Client: The target is a metal-dependent phosphohydrolase from the PVC group: MNPIIEKIRSTFEQRGSEQYGTESVTQLQHALQSGQLAEESGAPEPMVTAAMMHDIGHILSAALLPESCEDDLDDKHELVANGWIKQHFGPEVADPIRLHVIAKRYLCTKYPKYEIQLSPTSLKSYHDQGGPMKPEEMKQFENEPFYQEALELRKWDDQAKARDKVTPPLSHFIPAMKSCLKQVAE

The starting minibinder is: QPPPNAPVSKEQFEKFIDSLYKLRDYFIELYKKHPEGGMSDEEVRKYFNERVEFYRKVFEEQEKEQQ

A model of the two together, with the target as the first chain:
């Protein structure tokens, strides 16, 4: 049993039943739907893994910090979680996750009606993040090696909110996550 | 893959505008509690009023194209 995979599994087992934002799905349901969408799209294993893990920072952070957490503390836990993901799974998993957060700013700026389609949770977070991107921010985003992967992940994230959707179980996605682990040199 | 610029209904648009005004009020109250790092009431109102006006034009242009 790889301890990194076991930590992911146990995190979902212990905290996966928590509500995802204000939506009618749990954290685990959101992750499973995202992973299923990645597989249905024919995405490579790093992107299936990124889809499964993209919100794990919310339930890792909640497990580490008690009920008095502030919004800026949540941002710090997202950075720490992404660093942990990058350490163990590499940039092809971690960078799409990091970038998908601001991908909605990119999409709203490029396609104005995209903002109108956002859920209430996503609309609030878009404005929390600063709203429209400036031209230099758009260019910087497009210079990221994994920005197109981040746009794909963003679209799956937007769709993974179906209350009654049947998905594979967590165990179905474990082989993909294992295949993306960086090996420790012996 | 759904088009990000798909037409929006009048109902969706009106709910969206209402959401922008609710966010404006939320940010005004947030920055009253945290004034050292935030925007003034006037700055928040200007930001959201400009966003509302921008989207009114986007919706108006959609309606002209559909006639």
């Amino acid at each position: 049993m790889n301890p990194i995979i076991e930590k992911i599994r146990s995190t979902f087992e212990q905290r996966g039943s928590e509500q995802y934002g204000t939506e009618s799905v749990t954290q685990l349901q959101h992750a499973l739907q995202s992973g299923q969408l990645a597989e249905e799209s024919g995405a490579p294993e790093p992107m299936v893994t990124a889809a499964m893990m993209h919100d794990i920072g919310h339930i890792l952070s909640a497990a580490l910090l008690p009920e008095s957490c502030e919004d800026d503390l949540d941002d710090k836990h997202e950075l720490v979680a992404n660093g942990w993901i990058k350490q163990h799974f590499g940039p092809e998993v971690a960078d799409p996750i990091r970038l998908h957060v601001i991908a909605k700013r990119y999409l709203c700026t490029k396609y104005p009606k995209y903002e109108i389609q956002l859920s209430p949770t996503s609309l609030k977070s878009y404005h929390d993040q600063g709203g429209p991107m400036k031209p230099e921010e758009m260019k910087q985003f497009e210079n990221e090696p994994f920005y197109q992967e981040a746009l794909e992940l963003r679209k799956w994230d937007d769709q993974a909110k179906a209350r009654d959707k049947v998905t594979p179980p967590l165990s179905h996605f474990i082989p993909a996550m294992k295949s993306c682990l960086k090996q420790v040199a012996e | 893959q759904p088009p990000p610029n798909a037409p929006v209904s009048k109902e969706q648009f009106e709910k969206f505008i209402d959401s922008l005004y609710k966010l404006r009020d939320y940010f005004i109250e947030l920055y009253k509690k945290h004034p050292e790092g935030g925007m003034s009431d006037e700055e928040v109102r200007k930001y959201f009023n400009e966003r509302v006006e921008f989207y009114r034009k986007v919706f108006e242009e959609q309606e002209k194209e559909q006639q």

Consultant: Every structure and binding outcome here is predicted, not measured.

Client: Binder Gln1 has no steady contact, Asn5 touches target Tyr111 and hydrogen-bonds to Lys113's backbone, and Phe48 rests against target His127. Does Q1M/N5H/F48Y make the binder stickier?

Consultant: No, it is predicted to be less sticky. No reliable pose emerges to show which mutation is responsible.

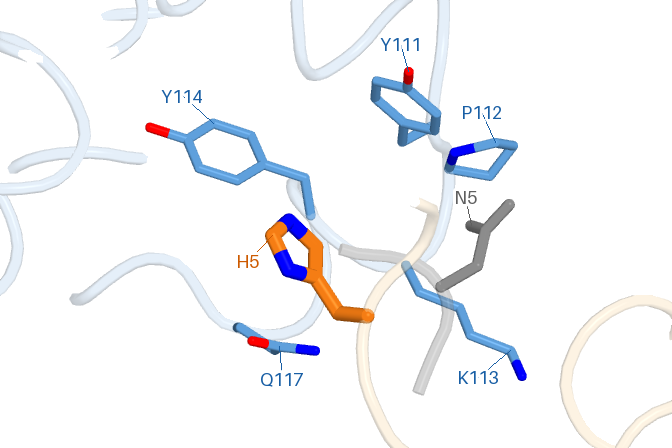
N5H near target Tyr111, Lys113 and Tyr114, with the old side chain gray, the new one orange and target residues blue. In every panel, a dashed line is a polar contact in that particular model; some don't hold up in repeat predictions, and the text doesn't count them.

Client: Binder Phe16 covers target Glu115, Ile116 and Leu123, and Val58 meets target Lys113. Does Q1R/F16D/V58M loosen the hold?

Consultant: Yes, the predicted hold is greatly reduced, with no dependable pose. Aspartate may suit this greasy, partly acidic patch poorly, though it isn't tested alone.

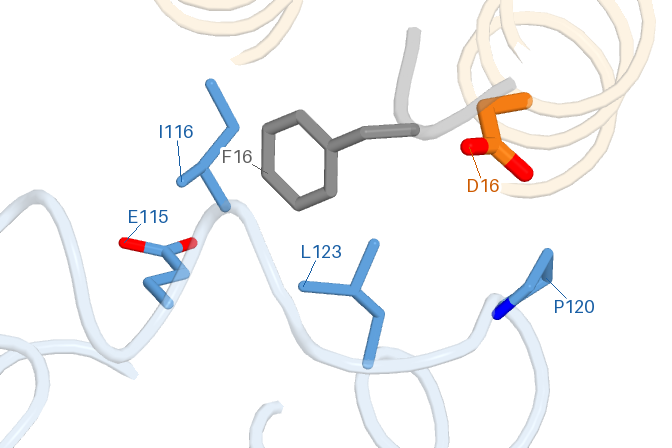
F16D beside target Glu115, Ile116 and Leu123.

Client: What happens to binding with N5D/F16L, changing the residues against target Tyr111 and that same patch?

Consultant: It likely goes up, making this candidate the incumbent. Leu16 keeps phenylalanine's partners, while Asp5 only grazes target Tyr111 and Lys113. Binder Pro2 gains a backbone hydrogen bond to target Gln117, although Arg51 loses its salt bridge to target Glu115. Leucine may fit better, but either mutation could be responsible.

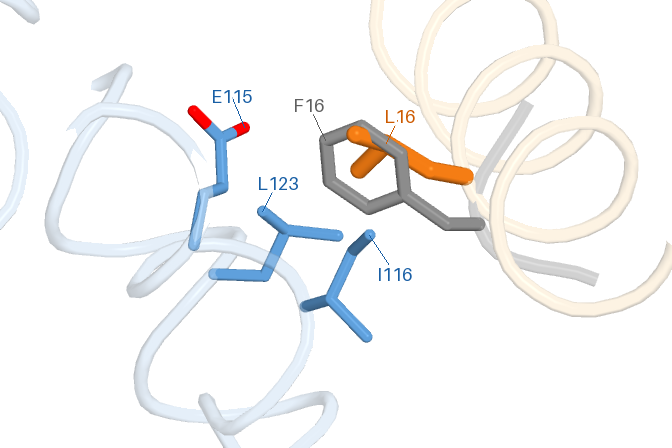
F16L beside target Glu115, Ile116 and Leu123.

Client: Binder Ala6 brushes target Lys113, and Phe54 lies against target Pro112. Is A6D/F54Y stickier?

Consultant: No, less sticky in the prediction. Both contacts persist, but binder Pro2 and Pro3 lose backbone hydrogen bonds to target Gln117, which may explain the decline.

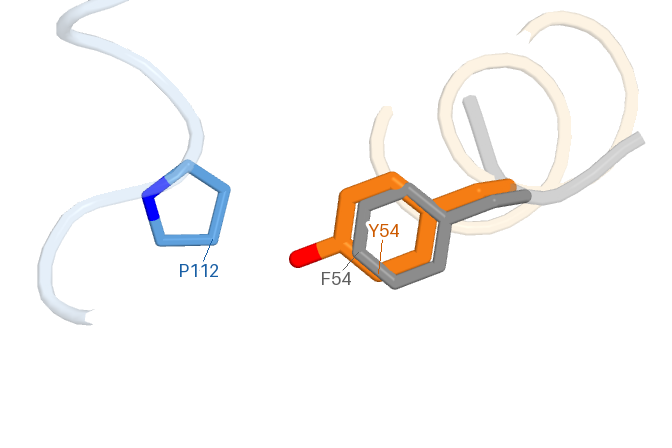
F54Y beside target Pro112.

Client: Does A6K alone, at that loop position skimming target Lys113, reduce the hold?

Consultant: Yes, the modelled hold weakens. Lys6 still hardly reaches the target, and the same bonds to target Gln117 disappear. With both charges faring poorly, loop shape may matter more than charge.

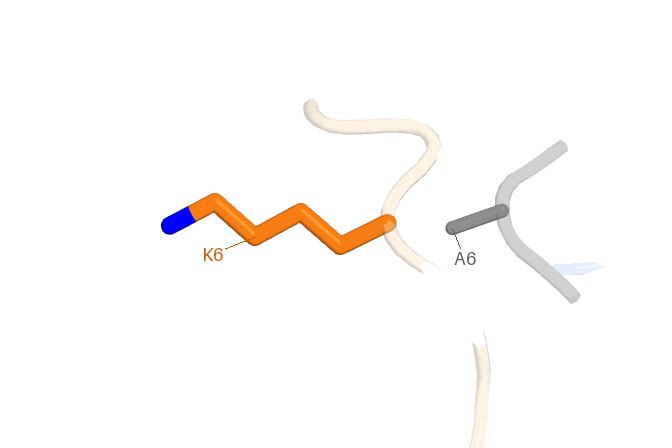
A6K, with no target residue close enough to draw.

Client: What happens with F48V, replacing the second-helix ring against target His127?

Consultant: Predicted binding falls sharply. Val48 makes no lasting contact and the pose shifts, suggesting that valine is too short to replace the ring.

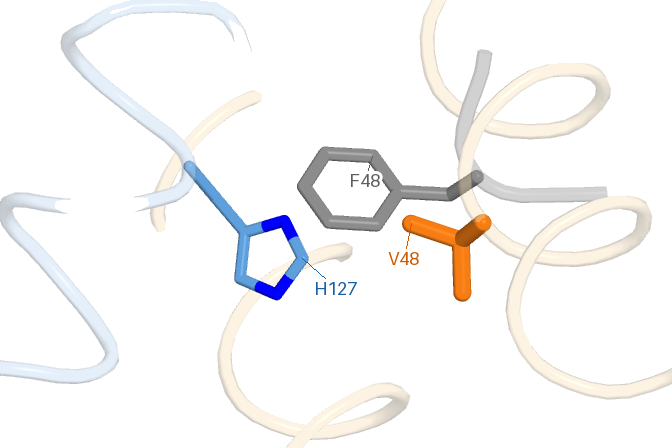
F48V near target His127.

Client: Binder Leu16 sits on the target's Ile116 patch, Phe48 on its His127 and Val58 on its Lys113. Is L16V/F48M/V58A stickier?

Consultant: No, it is predicted to be far less sticky, without a trustworthy pose. Shrinking these side chains together probably removes too much packing.

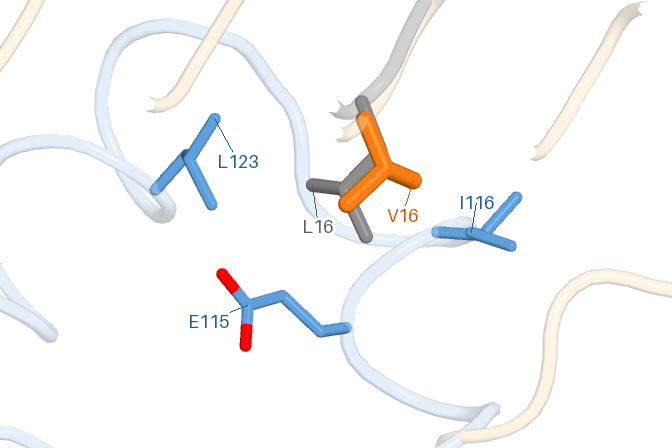
L16V overlaid on the earlier design's pose, with target Glu115, Ile116 and Leu123.

Client: Binder Pro2 bonds to target Gln117, while Gln12 and Leu16 both touch target Ile116. Does P2A/Q12E/L16E weaken the hold?

Consultant: Yes, the computed hold is much weaker and the pose uncertain. Added negative charge near target Glu115 is a plausible cause, echoing the Asp16 candidate.

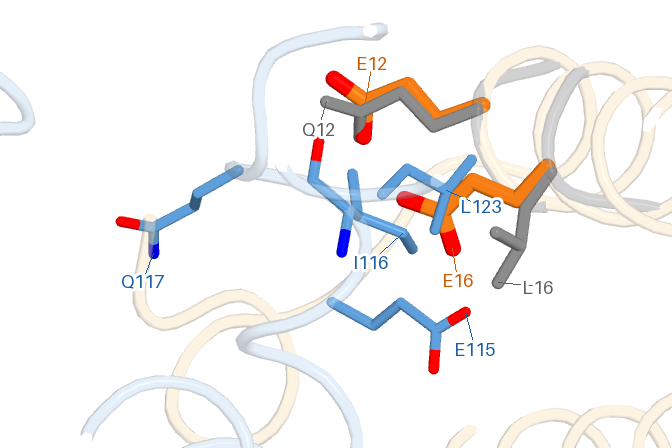
L16E and Q12E overlaid on the earlier design's pose, with target Glu115, Ile116, Gln117 and Leu123.

Client: Binder Phe48 contacts target His127, and Gln62 hydrogen-bonds to target Lys113. What happens with F48L/Q62M?

Consultant: Binding is expected to drop steeply, and no convincing pose appears. Leucine lacks the ring and methionine the polar amide, so either loss could matter.

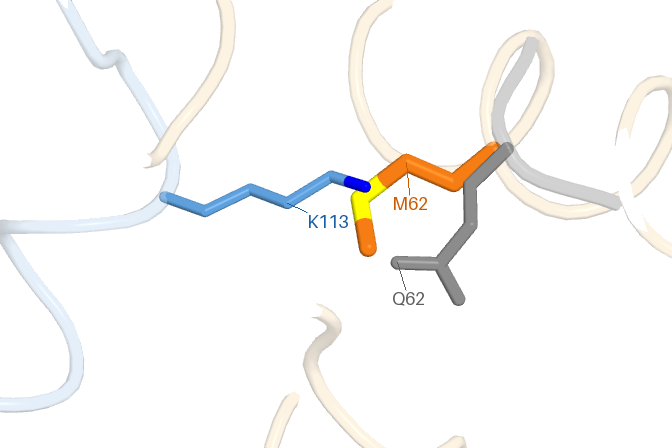
Q62M overlaid on the earlier design's pose, with target Lys113.

Client: Binder Pro7 grazes target Lys113, Phe27 meets target His127 and Asp128, and Tyr55 hydrogen-bonds to target Glu115 and Pro112's backbone. Is P7D/F27Y/Y55F stickier?

Consultant: Yes, it is predicted to be stickier and becomes the incumbent. Asp7 forms a salt bridge with target Lys113, and Tyr27 hydrogen-bonds to target Asp128's side chain and backbone. Phe55 gives up its hydrogen bonds but adds packing against target Ile116, and binder Arg51 regains its salt bridge. The new polar pairings plausibly help, though no mutation is isolated.

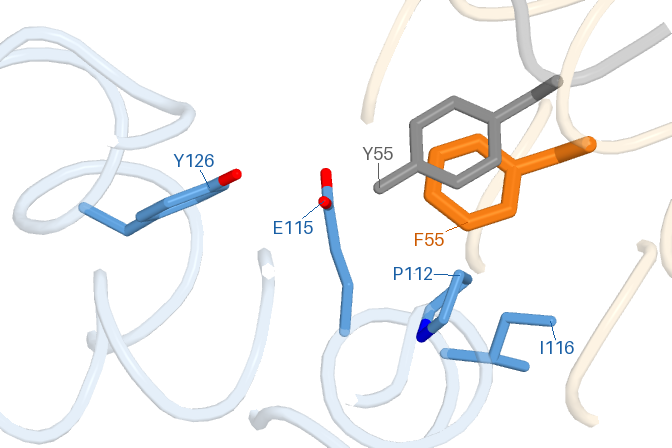
Y55F beside target Pro112, Glu115 and Ile116.

Client: Binder Ala6 now lightly touches target Lys113 and Gln117. Does A6V reduce the hold?

Consultant: Yes, the predicted hold is reduced. Val6 remains peripheral, while binder Pro3 loses its bond to target Gln117 and Pro4 its packing against target Tyr114. Again, a larger residue may disturb the loop.

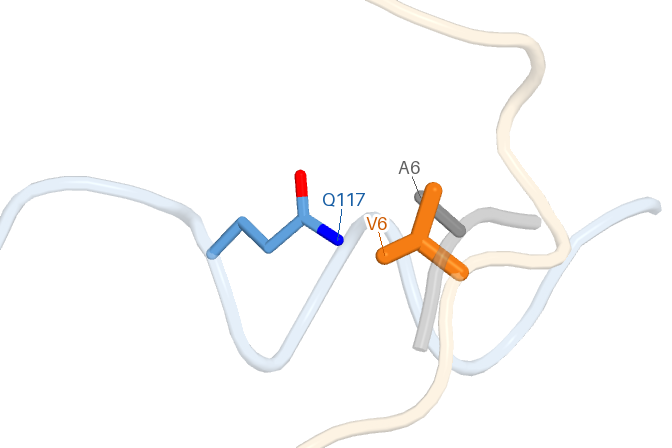
A6V near target Gln117.

Client: Binder Tyr26 leans on target Lys124, and Arg51 pairs with target Glu115. What happens with Y26K/R51M?

Consultant: Computed binding goes far down, with no reliable pose. Lys26 may repel the target's lysine, and methionine cannot keep the salt bridge.

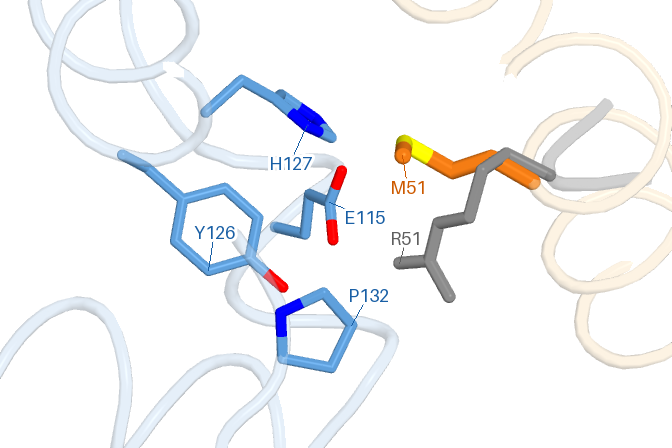
R51M overlaid on the earlier design's pose, with target Glu115, Tyr126, His127 and Pro132.

Client: Binder Pro2 skims target Gln117, and Pro4 nestles against target Tyr111 and Tyr114. Is P2Y/P4Y stickier?

Consultant: No, about equally sticky by prediction, so the incumbent stays. Tyr2 reaches target Lys155. Tyr4 keeps proline's contacts, touches target Leu107 and hydrogen-bonds to target Leu151's backbone, while binder Val58 leaves target Lys113. The added contacts bring no evident gain.

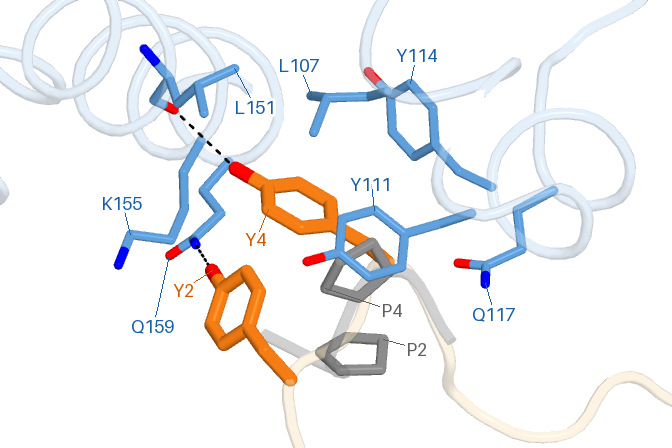
P4Y and P2Y among target Leu107, Tyr111, Tyr114, Leu151 and Lys155.

Client: Binder Leu20, in the first helix, scarcely reaches target Glu115 and His127. Does L20H loosen the hold?

Consultant: Yes, the modelled hold loosens. His20 hydrogen-bonds to both, but binder Leu23, Phe55 and Gln62 lose packing against target His127, Ile116 and Lys113, respectively. Those losses may outweigh the new bonds.

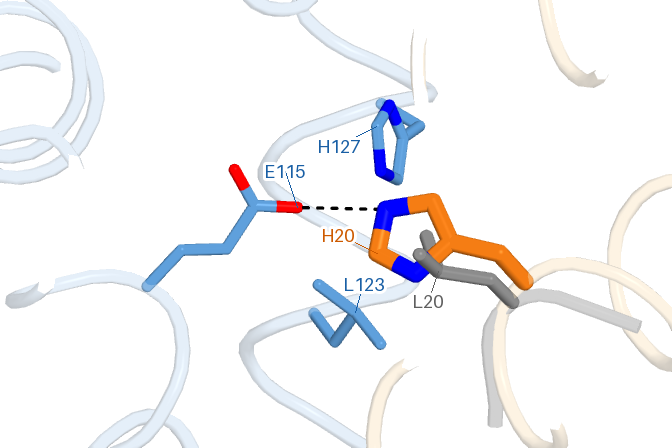
L20H beside target Glu115, Leu123 and His127.

Client: On the same helix, Leu16 rests against target Ile116 and Leu123. What happens with L16H?

Consultant: Predicted binding goes up, giving a new incumbent. His16 keeps those contacts and also touches and hydrogen-bonds to target Glu115. Its ring seems to supply both bulk for the greasy residues and a donor for the acid.

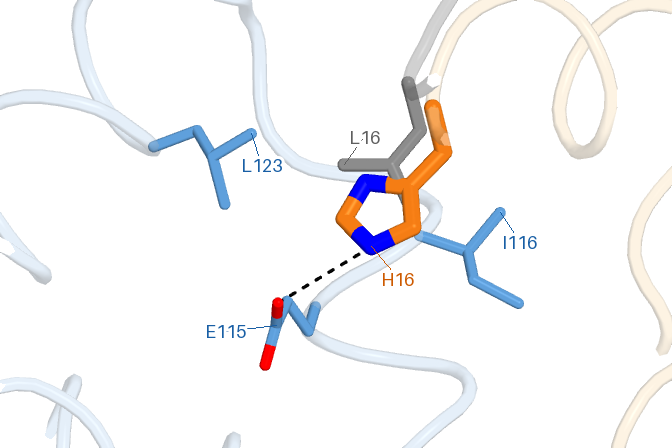
L16H beside target Glu115, Ile116 and Leu123.

Client: Does H16A, replacing that ring against target Glu115, Ile116 and Leu123, make the binder stickier?

Consultant: No, it is expected to be less sticky. Ala16 reaches only target Ile116, supporting the idea that histidine's size and hydrogen bond are useful.

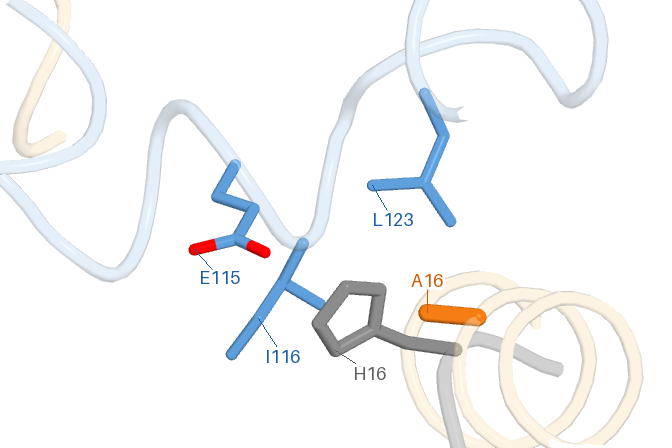
H16A beside target Glu115, Ile116 and Leu123.

Client: Which candidate is best overall?

Consultant: The one carrying N5D/P7D/F16H/F27Y/Y55F, predicted to bind far better than the start: QPPPDADVSKEQFEKHIDSLYKLRDYYIELYKKHPEGGMSDEEVRKYFNERVEFFRKVFEEQEKEQQ

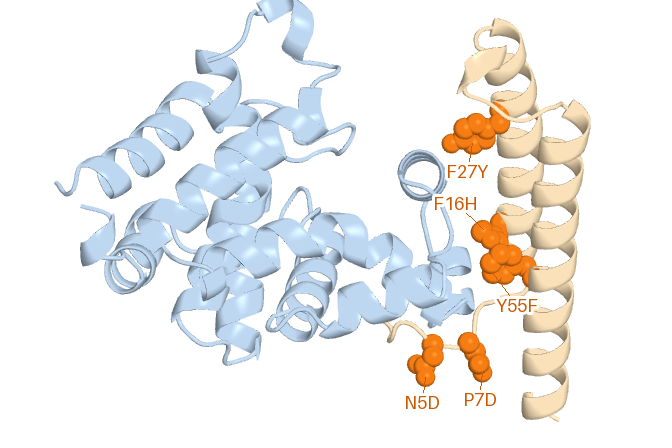
The final complex, with the target pale blue, the binder pale orange and side chains that differ from the start as orange spheres.

Client: What does this target want from a binder?

Consultant: The predictions favor close packing with polar partners for the target's charges. The clearest cases are binder His16, spanning target Glu115, Ile116 and Leu123, and binder Phe48 against target His127, which binder Leu23 and Tyr47 also contact.

As a group, they favor an acid at binder position 7 for target Lys113, tyrosine at 27 for target Asp128, and phenylalanine at 55 over target Pro112 and Ile116. Less directly, they support keeping binder Tyr26, Arg51 and Gln62 opposite target Lys124, Glu115 and Lys113, respectively.

They disfavor replacing binder Phe48, enlarging Ala6, and putting small or probably acidic residues at 16. Extra hydrogen bonds that cost existing packing, as with binder His20, also look like a poor trade.